Design review of a minibinder against an Armatimonadota ATPase

The binder covered a surface of helices, strands and loops on an ATPase from an Armatimonadota bacterium, where aromatic side chains lay among mostly acidic neighbours. The target sequence may represent only one domain. Nothing here was measured: every structure and outcome is a prediction.

Target sequence: MDQVNLLSCGFSIKIDRPIEDVFDSVFRADKLARYFAAGAKGDLVPGAKVTWQFHDFPEAGDMPIEVVETRPNELIHLRWESCVADEWNDVKITFERLENDQQTLVRVTESGWPKTDQGIQGAIDNSGGWANAMTCLKAYCEHGIGLREFAFGS

Starting binder, 69 residues: MSPRRRRLRRIMRENEGDIRRRMSGAGDMALLWAYMRIRRALASDEDDEEENKRIERLLQRLLRRARRL

A model of the two together, with the target as the first chain:
């Protein structure tokens, strides 16, 4: 099956901060670690191979991330493993200026699941995951809060 | 198949529906990653005891978290 027959999921959110601040909060591992993956290592530089780790589940190990492309204040394009063995999904995070540069529209799309029961379930699960992750990004950018810690913490 | 691996597969089969319902409601990427890791490990034909022990610890942690959701 080619790309056109694969499933995608996504989420969009408006963040009441300038695009540069919002972009940096995803691009920089030290910021990403404050609201998403506490064990994030490596900034999302084009061509980099970085890892994320969630300290809540240390036995799950490192999540490998390939950075395909990064365009400042516009796009971060990653690849990571999907729920299908030996398959990697594309994650594209786009940023758009709104409201006289006081607001940013963030859109995330993950694609690559096959149209099977397993792929459909993966897309459904990760839709919820992206909604949560993007809400955590908003809380961090606007208020400096590590929301995951409050919602799911030890 | 080792006794530990057989037991882990049984636990997943018996609990997967309930775990998934609770996980989908939470929407936590850490939880989703942990679940995917377990599923992929147990679907493999490999039967490595050290990996099985690691997966058992992960599954126990996942189940504890899921029960609170």
């Amino acid at each position: 099956m080619d790309q056109v027959n694969l499933l995608s999921c996504g989420f969009s959110i408006k963040i009441d901060r300038p695009i540069e601040d919002v972009f940096d909060s995803v691009f920089r591992a030290d910021k990403l670690a404050r609201y998403f993956a506490a064990g994030a290592k490596g900034d999302l530089v084009p061509g980099a191979k970085v890892t994320w780790q969630f300290h809540d589940f240390p036995e799950a190990g490192d999540m490998p991330i390939e950075v395909v492309e990064t365009r400042p204040n516009e796009l971060i394009h990653l690849r990571w493993e999907s729920c299908v063995a030996d398959e990697w999904n594309d994650v594209k995070i786009t940023f758009e200026r709104l409201e006289n540069d006081q607001q940013t529209l963030v859109r995330v799309t993950e694609s690559g699941w096959p149209k099977t029961d397993q792929g459909i379930q993966g897309a459904i699960d990760n839709s919820g995951g992206w909604a949560n992750a993007m809400t955590c990004l908003k809380a961090y950018c606007e208020h400096g809060i590590g929301l995951r810690e409050f919602a799911f913490g030890s | 198949m080792s006794p530990r691996r057989r037991r882990l597969r049984r636990i997943m089969r018996e609990n997967e529906g309930d775990i998934r319902r609770r996980m989908s409601g939470a929407g936590d990427m850490a939880l989703l990653w942990a679940y995917m890791r377990i599923r992929r490990a147990l679907a493999s034909d490999e039967d490595d005891e050290e990996e099985n022990k690691r997966i058992e610890r992960l599954l126990q942690r996942l189940l504890r978290r899921a029960r609170r959701l």

The binder's second helix crossed the site, placing M29 against target F36, W80, G129 and W130 and reaching the target's E81 to C83 segment. Its third helix followed the target loop from D56 to A60, while the loop before its second helix lay near target D125, R148 and F152. Each design was compared with its parent, the best sequence up to that point. Replacements always refer to the binder.

The W33Y/L58F design compromised predicted affinity for the target. In the second helix, Y33 kept the tryptophan's contacts with target A60 and M63 and added a hydrogen bond to E81. In the third, L58 had rested on target F57, E59 and A60, but F58 reached only E59. The ring may have fitted that loop poorly, although either replacement could have caused the decline.

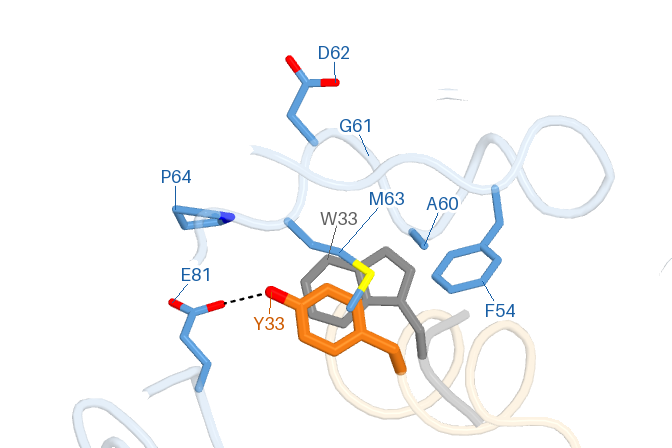
Binder W33Y near target A60, M63 and E81, with the old side chain gray, the new one orange and target residues blue. Only one of the repeated predictions is pictured each time, with dashes for its possible hydrogen bonds; the discussion ignores those that don't recur across predictions.

The predicted effect of D28Q/R40H was weaker binding. Both replacements gave up a salt bridge, from the binder's loop residue D28 to target R148 and from its second-helix R40 to target E81. H40 also lost the hydrogen bond to the target's S82 backbone. Removing the negative charge near target D56 apparently did not compensate.

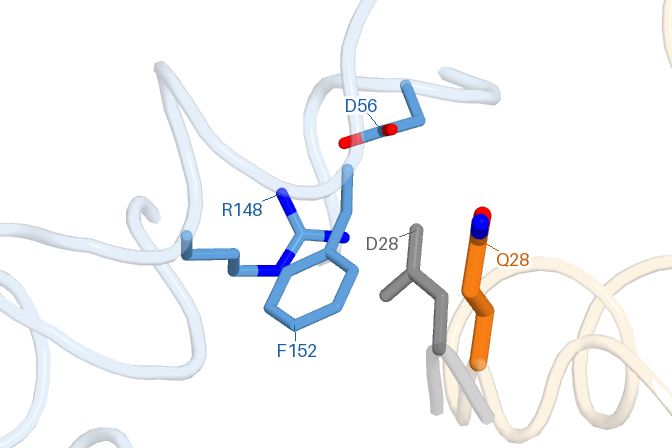
Binder D28Q with target D56, R148 and F152.

Owing to A30W/M36L, the modelled complex weakened greatly, and no reliable binding arrangement emerged. In the parent's second helix, A30 sat against target F54 and F57, and M36 against target S82 and C83. Tryptophan may have been too large for the alanine's space, but there were no dependable new contacts to confirm this.

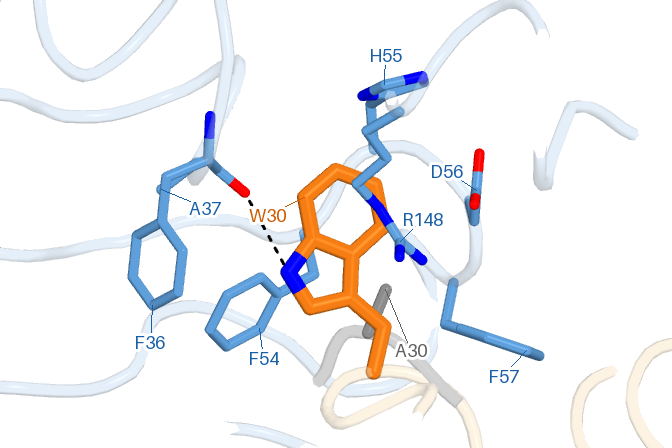
Binder A30W with nearby target residues, including F54, D56 and F57.

According to the prediction, D28L/L58M made the binder far worse at holding the target. The binder could not be placed with confidence. Leucine could not reproduce the salt bridge from D28 to target R148, and methionine put a flexible chain where branched L58 had met the target's F57 loop. Their separate costs remained unknown.

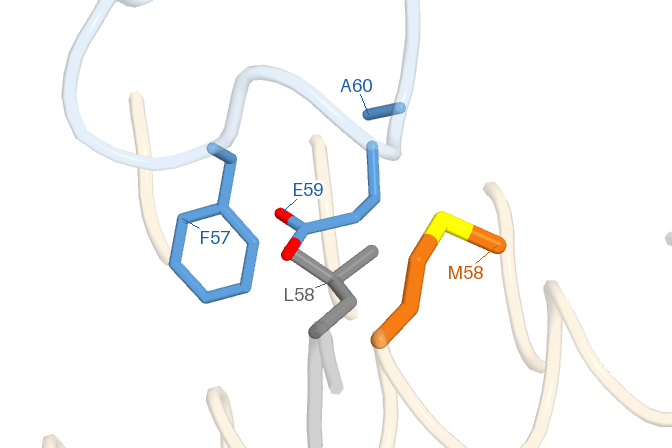
Binder L58M with target F57, E59 and A60.

The L31W/L58I design spared predicted affinity. W31, in the second helix, stayed on target F57 and extended to S154, while I58 kept target E59 and A60 but left F57. Both positions remained hydrophobic, and the larger ring may have offset the contact that isoleucine surrendered. The starting sequence remained the parent.

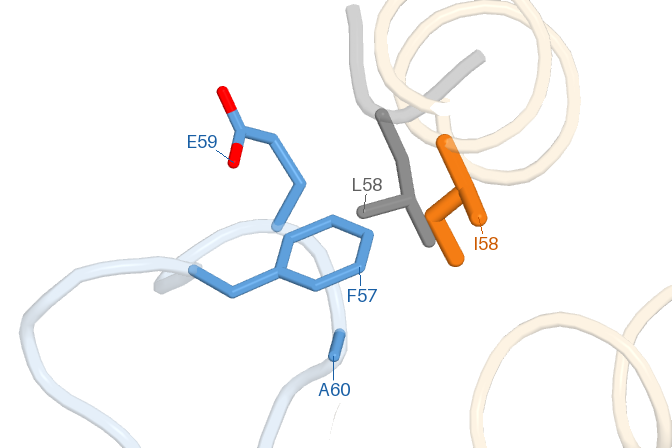
Binder L58I with target F57, E59 and A60.

With L32M/L62V, the predicted effect was stronger binding. M32 lay against target D125 as leucine had, while V62, in the third helix, settled onto target F57, which L62 had only grazed. Elsewhere, binder R40 gained a salt bridge to target D86 and a hydrogen bond to the A85 backbone, while binder R20 lost its contacts with target Q121 and D125. A closer fit from the shorter valine suggested that the helices had reseated. Both replacements were carried forward.

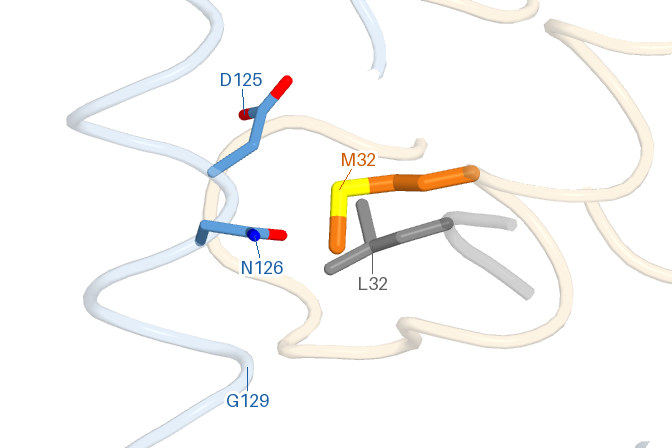
Binder L32M with target D125, N126 and G129.

Owing to L31Y/R37I, the predicted complex became much weaker. Y31 still met target F57. In the second helix, R37 had hydrogen-bonded to the target backbone at A60 and D62, whereas I37 could offer no such bonds and hardly reached A60. Binder R40 also lost its links to target A85 and D86, so the disturbance extended beyond the replaced residues.

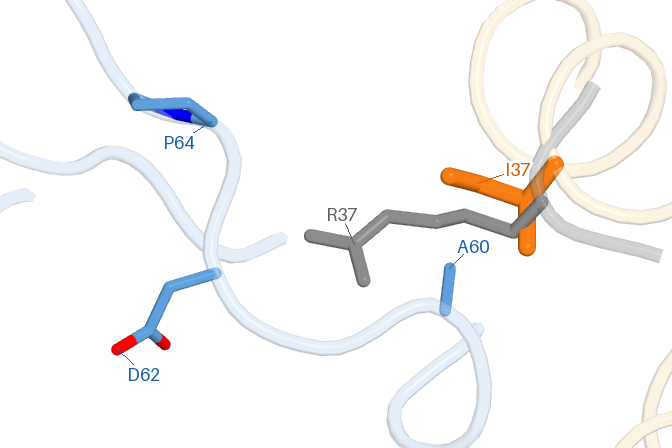
Binder R37I with target A60, D62 and P64.

The prediction for D28K/M32Y was a binder far worse at holding the target. D28 had leaned on target F152, but K28 only brushed G128, G129 and N132. Y32 lost the methionine's contact with target D125 and scarcely met N126. A positive charge near target R148 and a rigid ring against the target helix were both plausible liabilities.

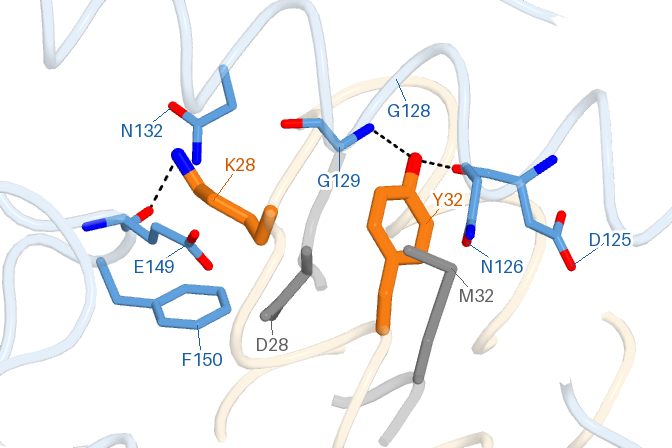
Binder D28K and M32Y with nearby target residues, including D125, N126, G128, G129 and N132.

The W33Y/L58R design severely compromised predicted affinity. Y33 retained target M63 and added A60 and C83, but R58 abandoned the leucine's seat on target F57 and A60 and made only glancing contact with E59. Despite that nearby acid, arginine formed no salt bridge. The position probably needed a nonpolar side chain, though W33Y was never tested alone.

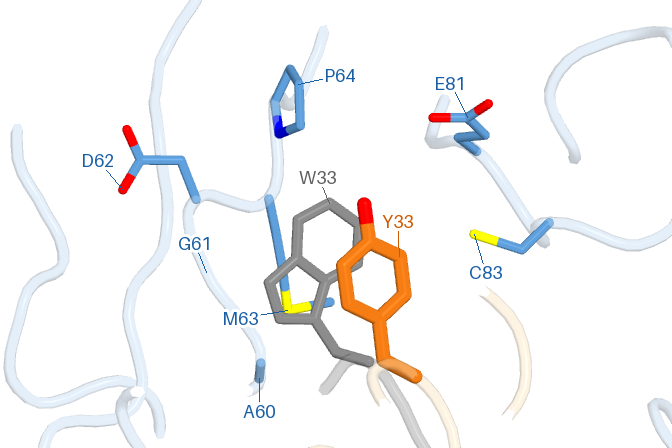
Binder W33Y with nearby target residues, including A60, M63 and C83.

The expected consequence of S24G/V62L was that binding got weaker. Glycine removed the binder loop's hydrogen bond to target Q121, and the restored leucine again only skimmed target F57. Binder D28 recovered its salt bridge to target R148, but binder R57 lost its own to target E59. The result was consistent with valine helping at position 62, though the more flexible loop could also have mattered.

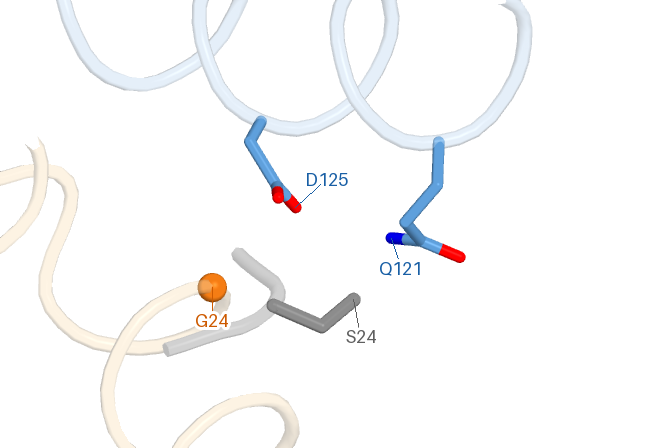
Binder S24G with target Q121 and D125.

With R37V/R57L, the modelled complex held together about as before. V37 stayed against target A60 without the arginine's backbone hydrogen bonds, and L57, in the third helix, stayed against target E59 without a salt bridge. Those polar links therefore looked dispensable, so losing the bonds from binder R37 was unlikely to explain the earlier L31Y/R37I result by itself. The parent was kept.

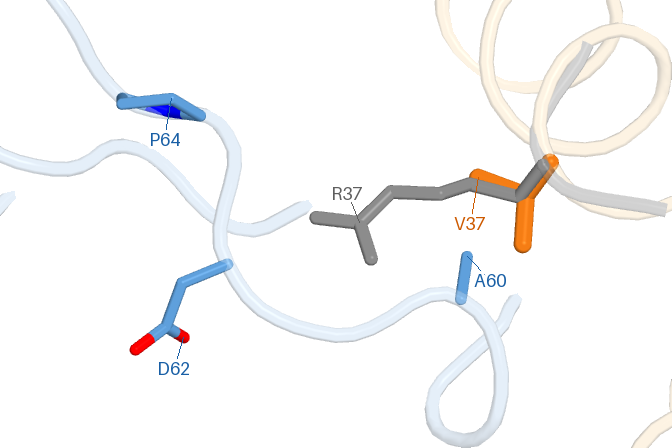
Binder R37V with target A60, D62 and P64.

According to the prediction, G25Y/R61Y left the binder far worse at holding the target. In the binder's loop, Y25 found no lasting partner. In its third helix, R61 had lain along target F57, P58 and E59 and paired with the E59 charge, whereas Y61 kept only F57. Losing that reach probably hurt, and replacing glycine may also have strained the loop.

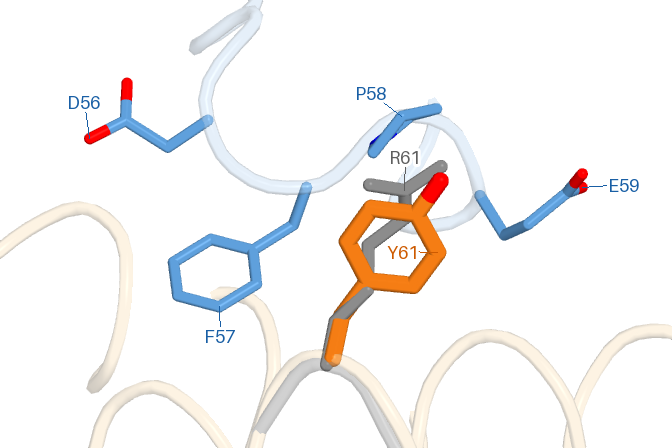
Binder R61Y with target D56, F57, P58 and E59.

The A26N/R61V design compromised predicted affinity. N26 remained at the margin, lightly touching target N132 and F152. V61, like the tyrosine before it, retained target F57 but lost P58 and E59. The same loss with very different side chains suggested that this position benefited from arginine's length and positive charge.

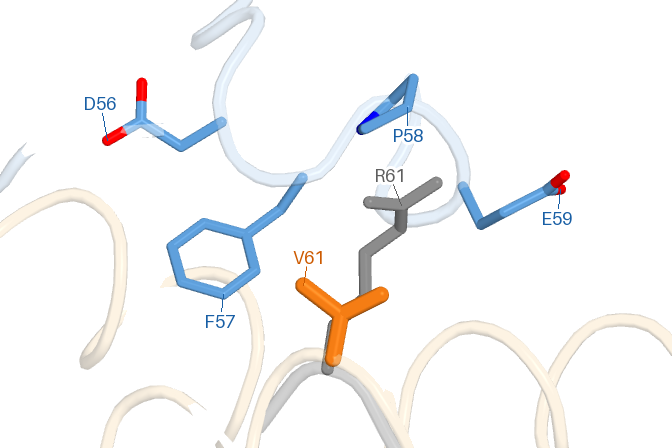
Binder R61V with target D56, F57, P58 and E59.

The computed effect of A26S/R54K was that binding got stronger. S26 was as peripheral to target F152 as alanine had been, and K54, in the third helix, stayed against target E59 but lost the hydrogen bond to its backbone. These local contacts did not explain the gain. Elsewhere, binder S24 bonded to target D125, binder D28 paired with target R148, and binder W33 bonded to the target's A60 backbone, possibly reflecting better overall seating. This design became the parent.

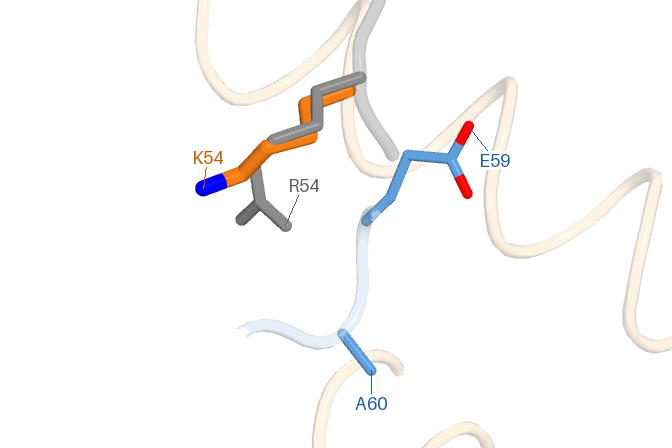
Binder R54K with target E59 and A60.

After M29F/M36K, the predicted complex stayed about as stable as before. F29 kept the methionine's contacts with target F36, W80, G129 and W130 and added F54 and N126. K36 remained on target C83 and exchanged contact with E81 for a hydrogen bond to the S82 backbone. The largely aromatic pocket evidently had room for a ring, but the pair brought no net benefit and was not retained.

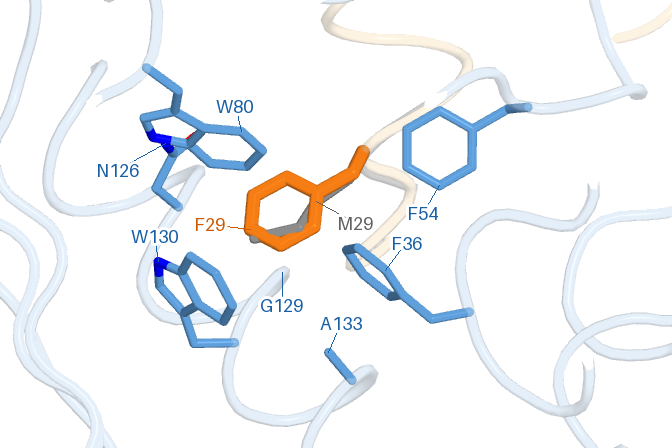
Binder M29F with nearby target residues, including F36, F54, W80 and W130.

In the prediction, S24R/R65H made the binder worse at holding the target. R24 kept a hydrogen bond to target Q121 and touched I124, but lost the bond to D125. In the third helix, H65 still met target F57 and F152, yet lacked the arginine's salt bridge to D56 and hydrogen bond to the G153 backbone. A shorter, mostly neutral histidine seemed poorly suited to spanning those target loops.

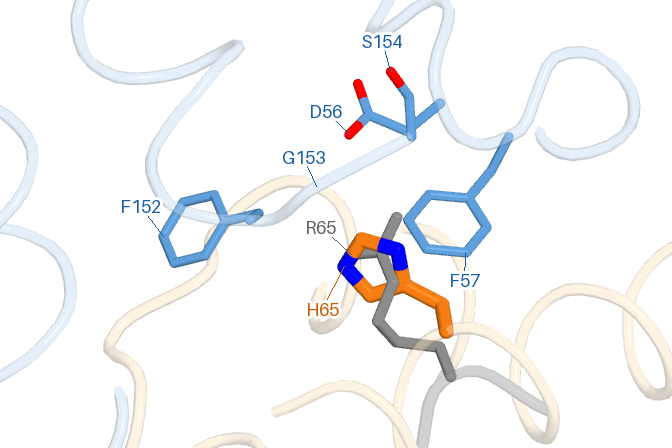
Binder R65H with target D56, F57, F152, G153 and S154.

The S24R/M36K design spared predicted affinity and left the parent in place. R24 again bonded to target Q121 without D125. K36 lay along target E81 and C83 much as methionine had, with its amine presumably supplying the added bond to the S82 backbone. Since S24R was tolerated here, R65H became the likelier cause of the preceding decline.

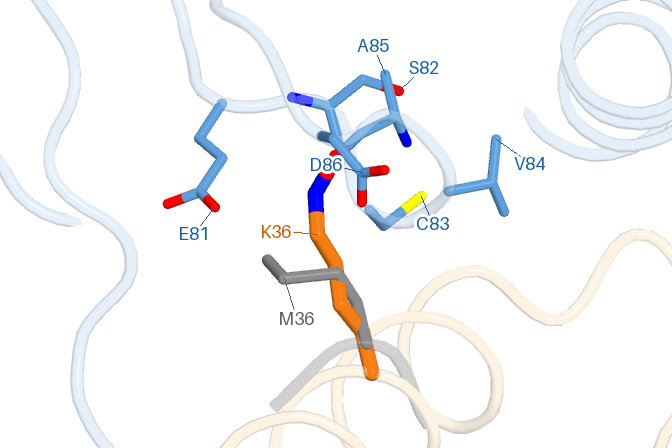
Binder M36K with the target segment from E81 to D86.

With S24R/M29F, binding was predicted to be neither stronger nor weaker. R24 rested against target Q121 with neither of the serine's hydrogen bonds, and F29 again extended the pocket contacts to target F54 and N126. Those bonds appeared expendable, while a fuller pocket again gave no clear advantage.

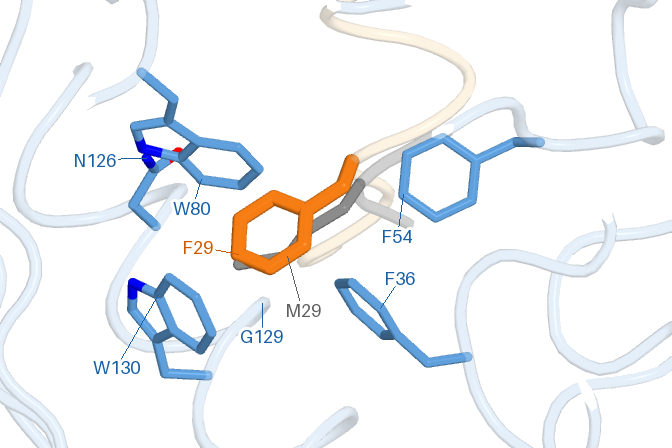
Binder M29F with target F36, F54, W80, N126, G129 and W130.

The best design overall carried A26S/L32M/R54K/L62V. It had a confidently modelled interface and was predicted to bind better than the start. Its replacements arrived in pairs, so none could be credited individually.

Final binder: MSPRRRRLRRIMRENEGDIRRRMSGSGDMALMWAYMRIRRALASDEDDEEENKKIERLLQRVLRRARRL

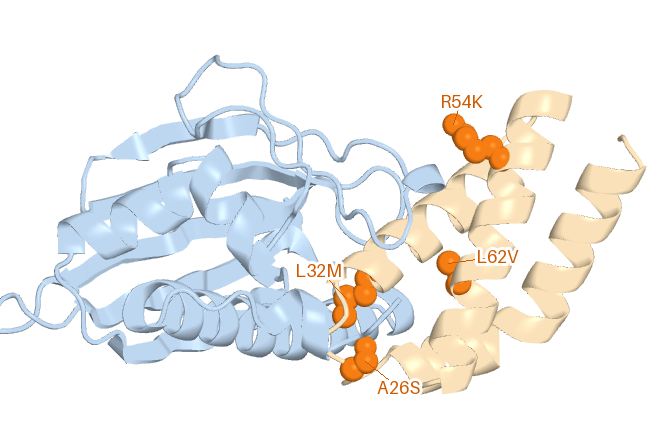
The final complex, with the target pale blue, the binder pale orange and side chains that differ from the start as orange spheres.

For this target, the predictions favored nonpolar side chains around its F57 loop: alanine at binder position 30, leucine or isoleucine at 58, and valine at 62. The pocket by target F36, W80 and W130 accepted methionine or phenylalanine at binder 29. The best design also held tryptophan at 33 against target M63 and methionine at 32 against target D125. Among the charges, the predictions favored arginines at binder 61 and 65, facing target E59 and D56, along with arginine at 40 near target E81 and aspartate at 28 near target R148. Binder positions 24, 36, 37 and 57 allowed some substitutions.

With the caution that every replacement had a partner, the predictions argued against bulky rings at binder 30, 32 and 58, arginine or methionine at 58, tyrosine at 25 or 33, the L31Y/R37I pair, and removal of the charges at 28, 40, 61 and 65. They favored conservative changes that preserved the fit along the target's F57 loop over larger side chains that merely added contacts.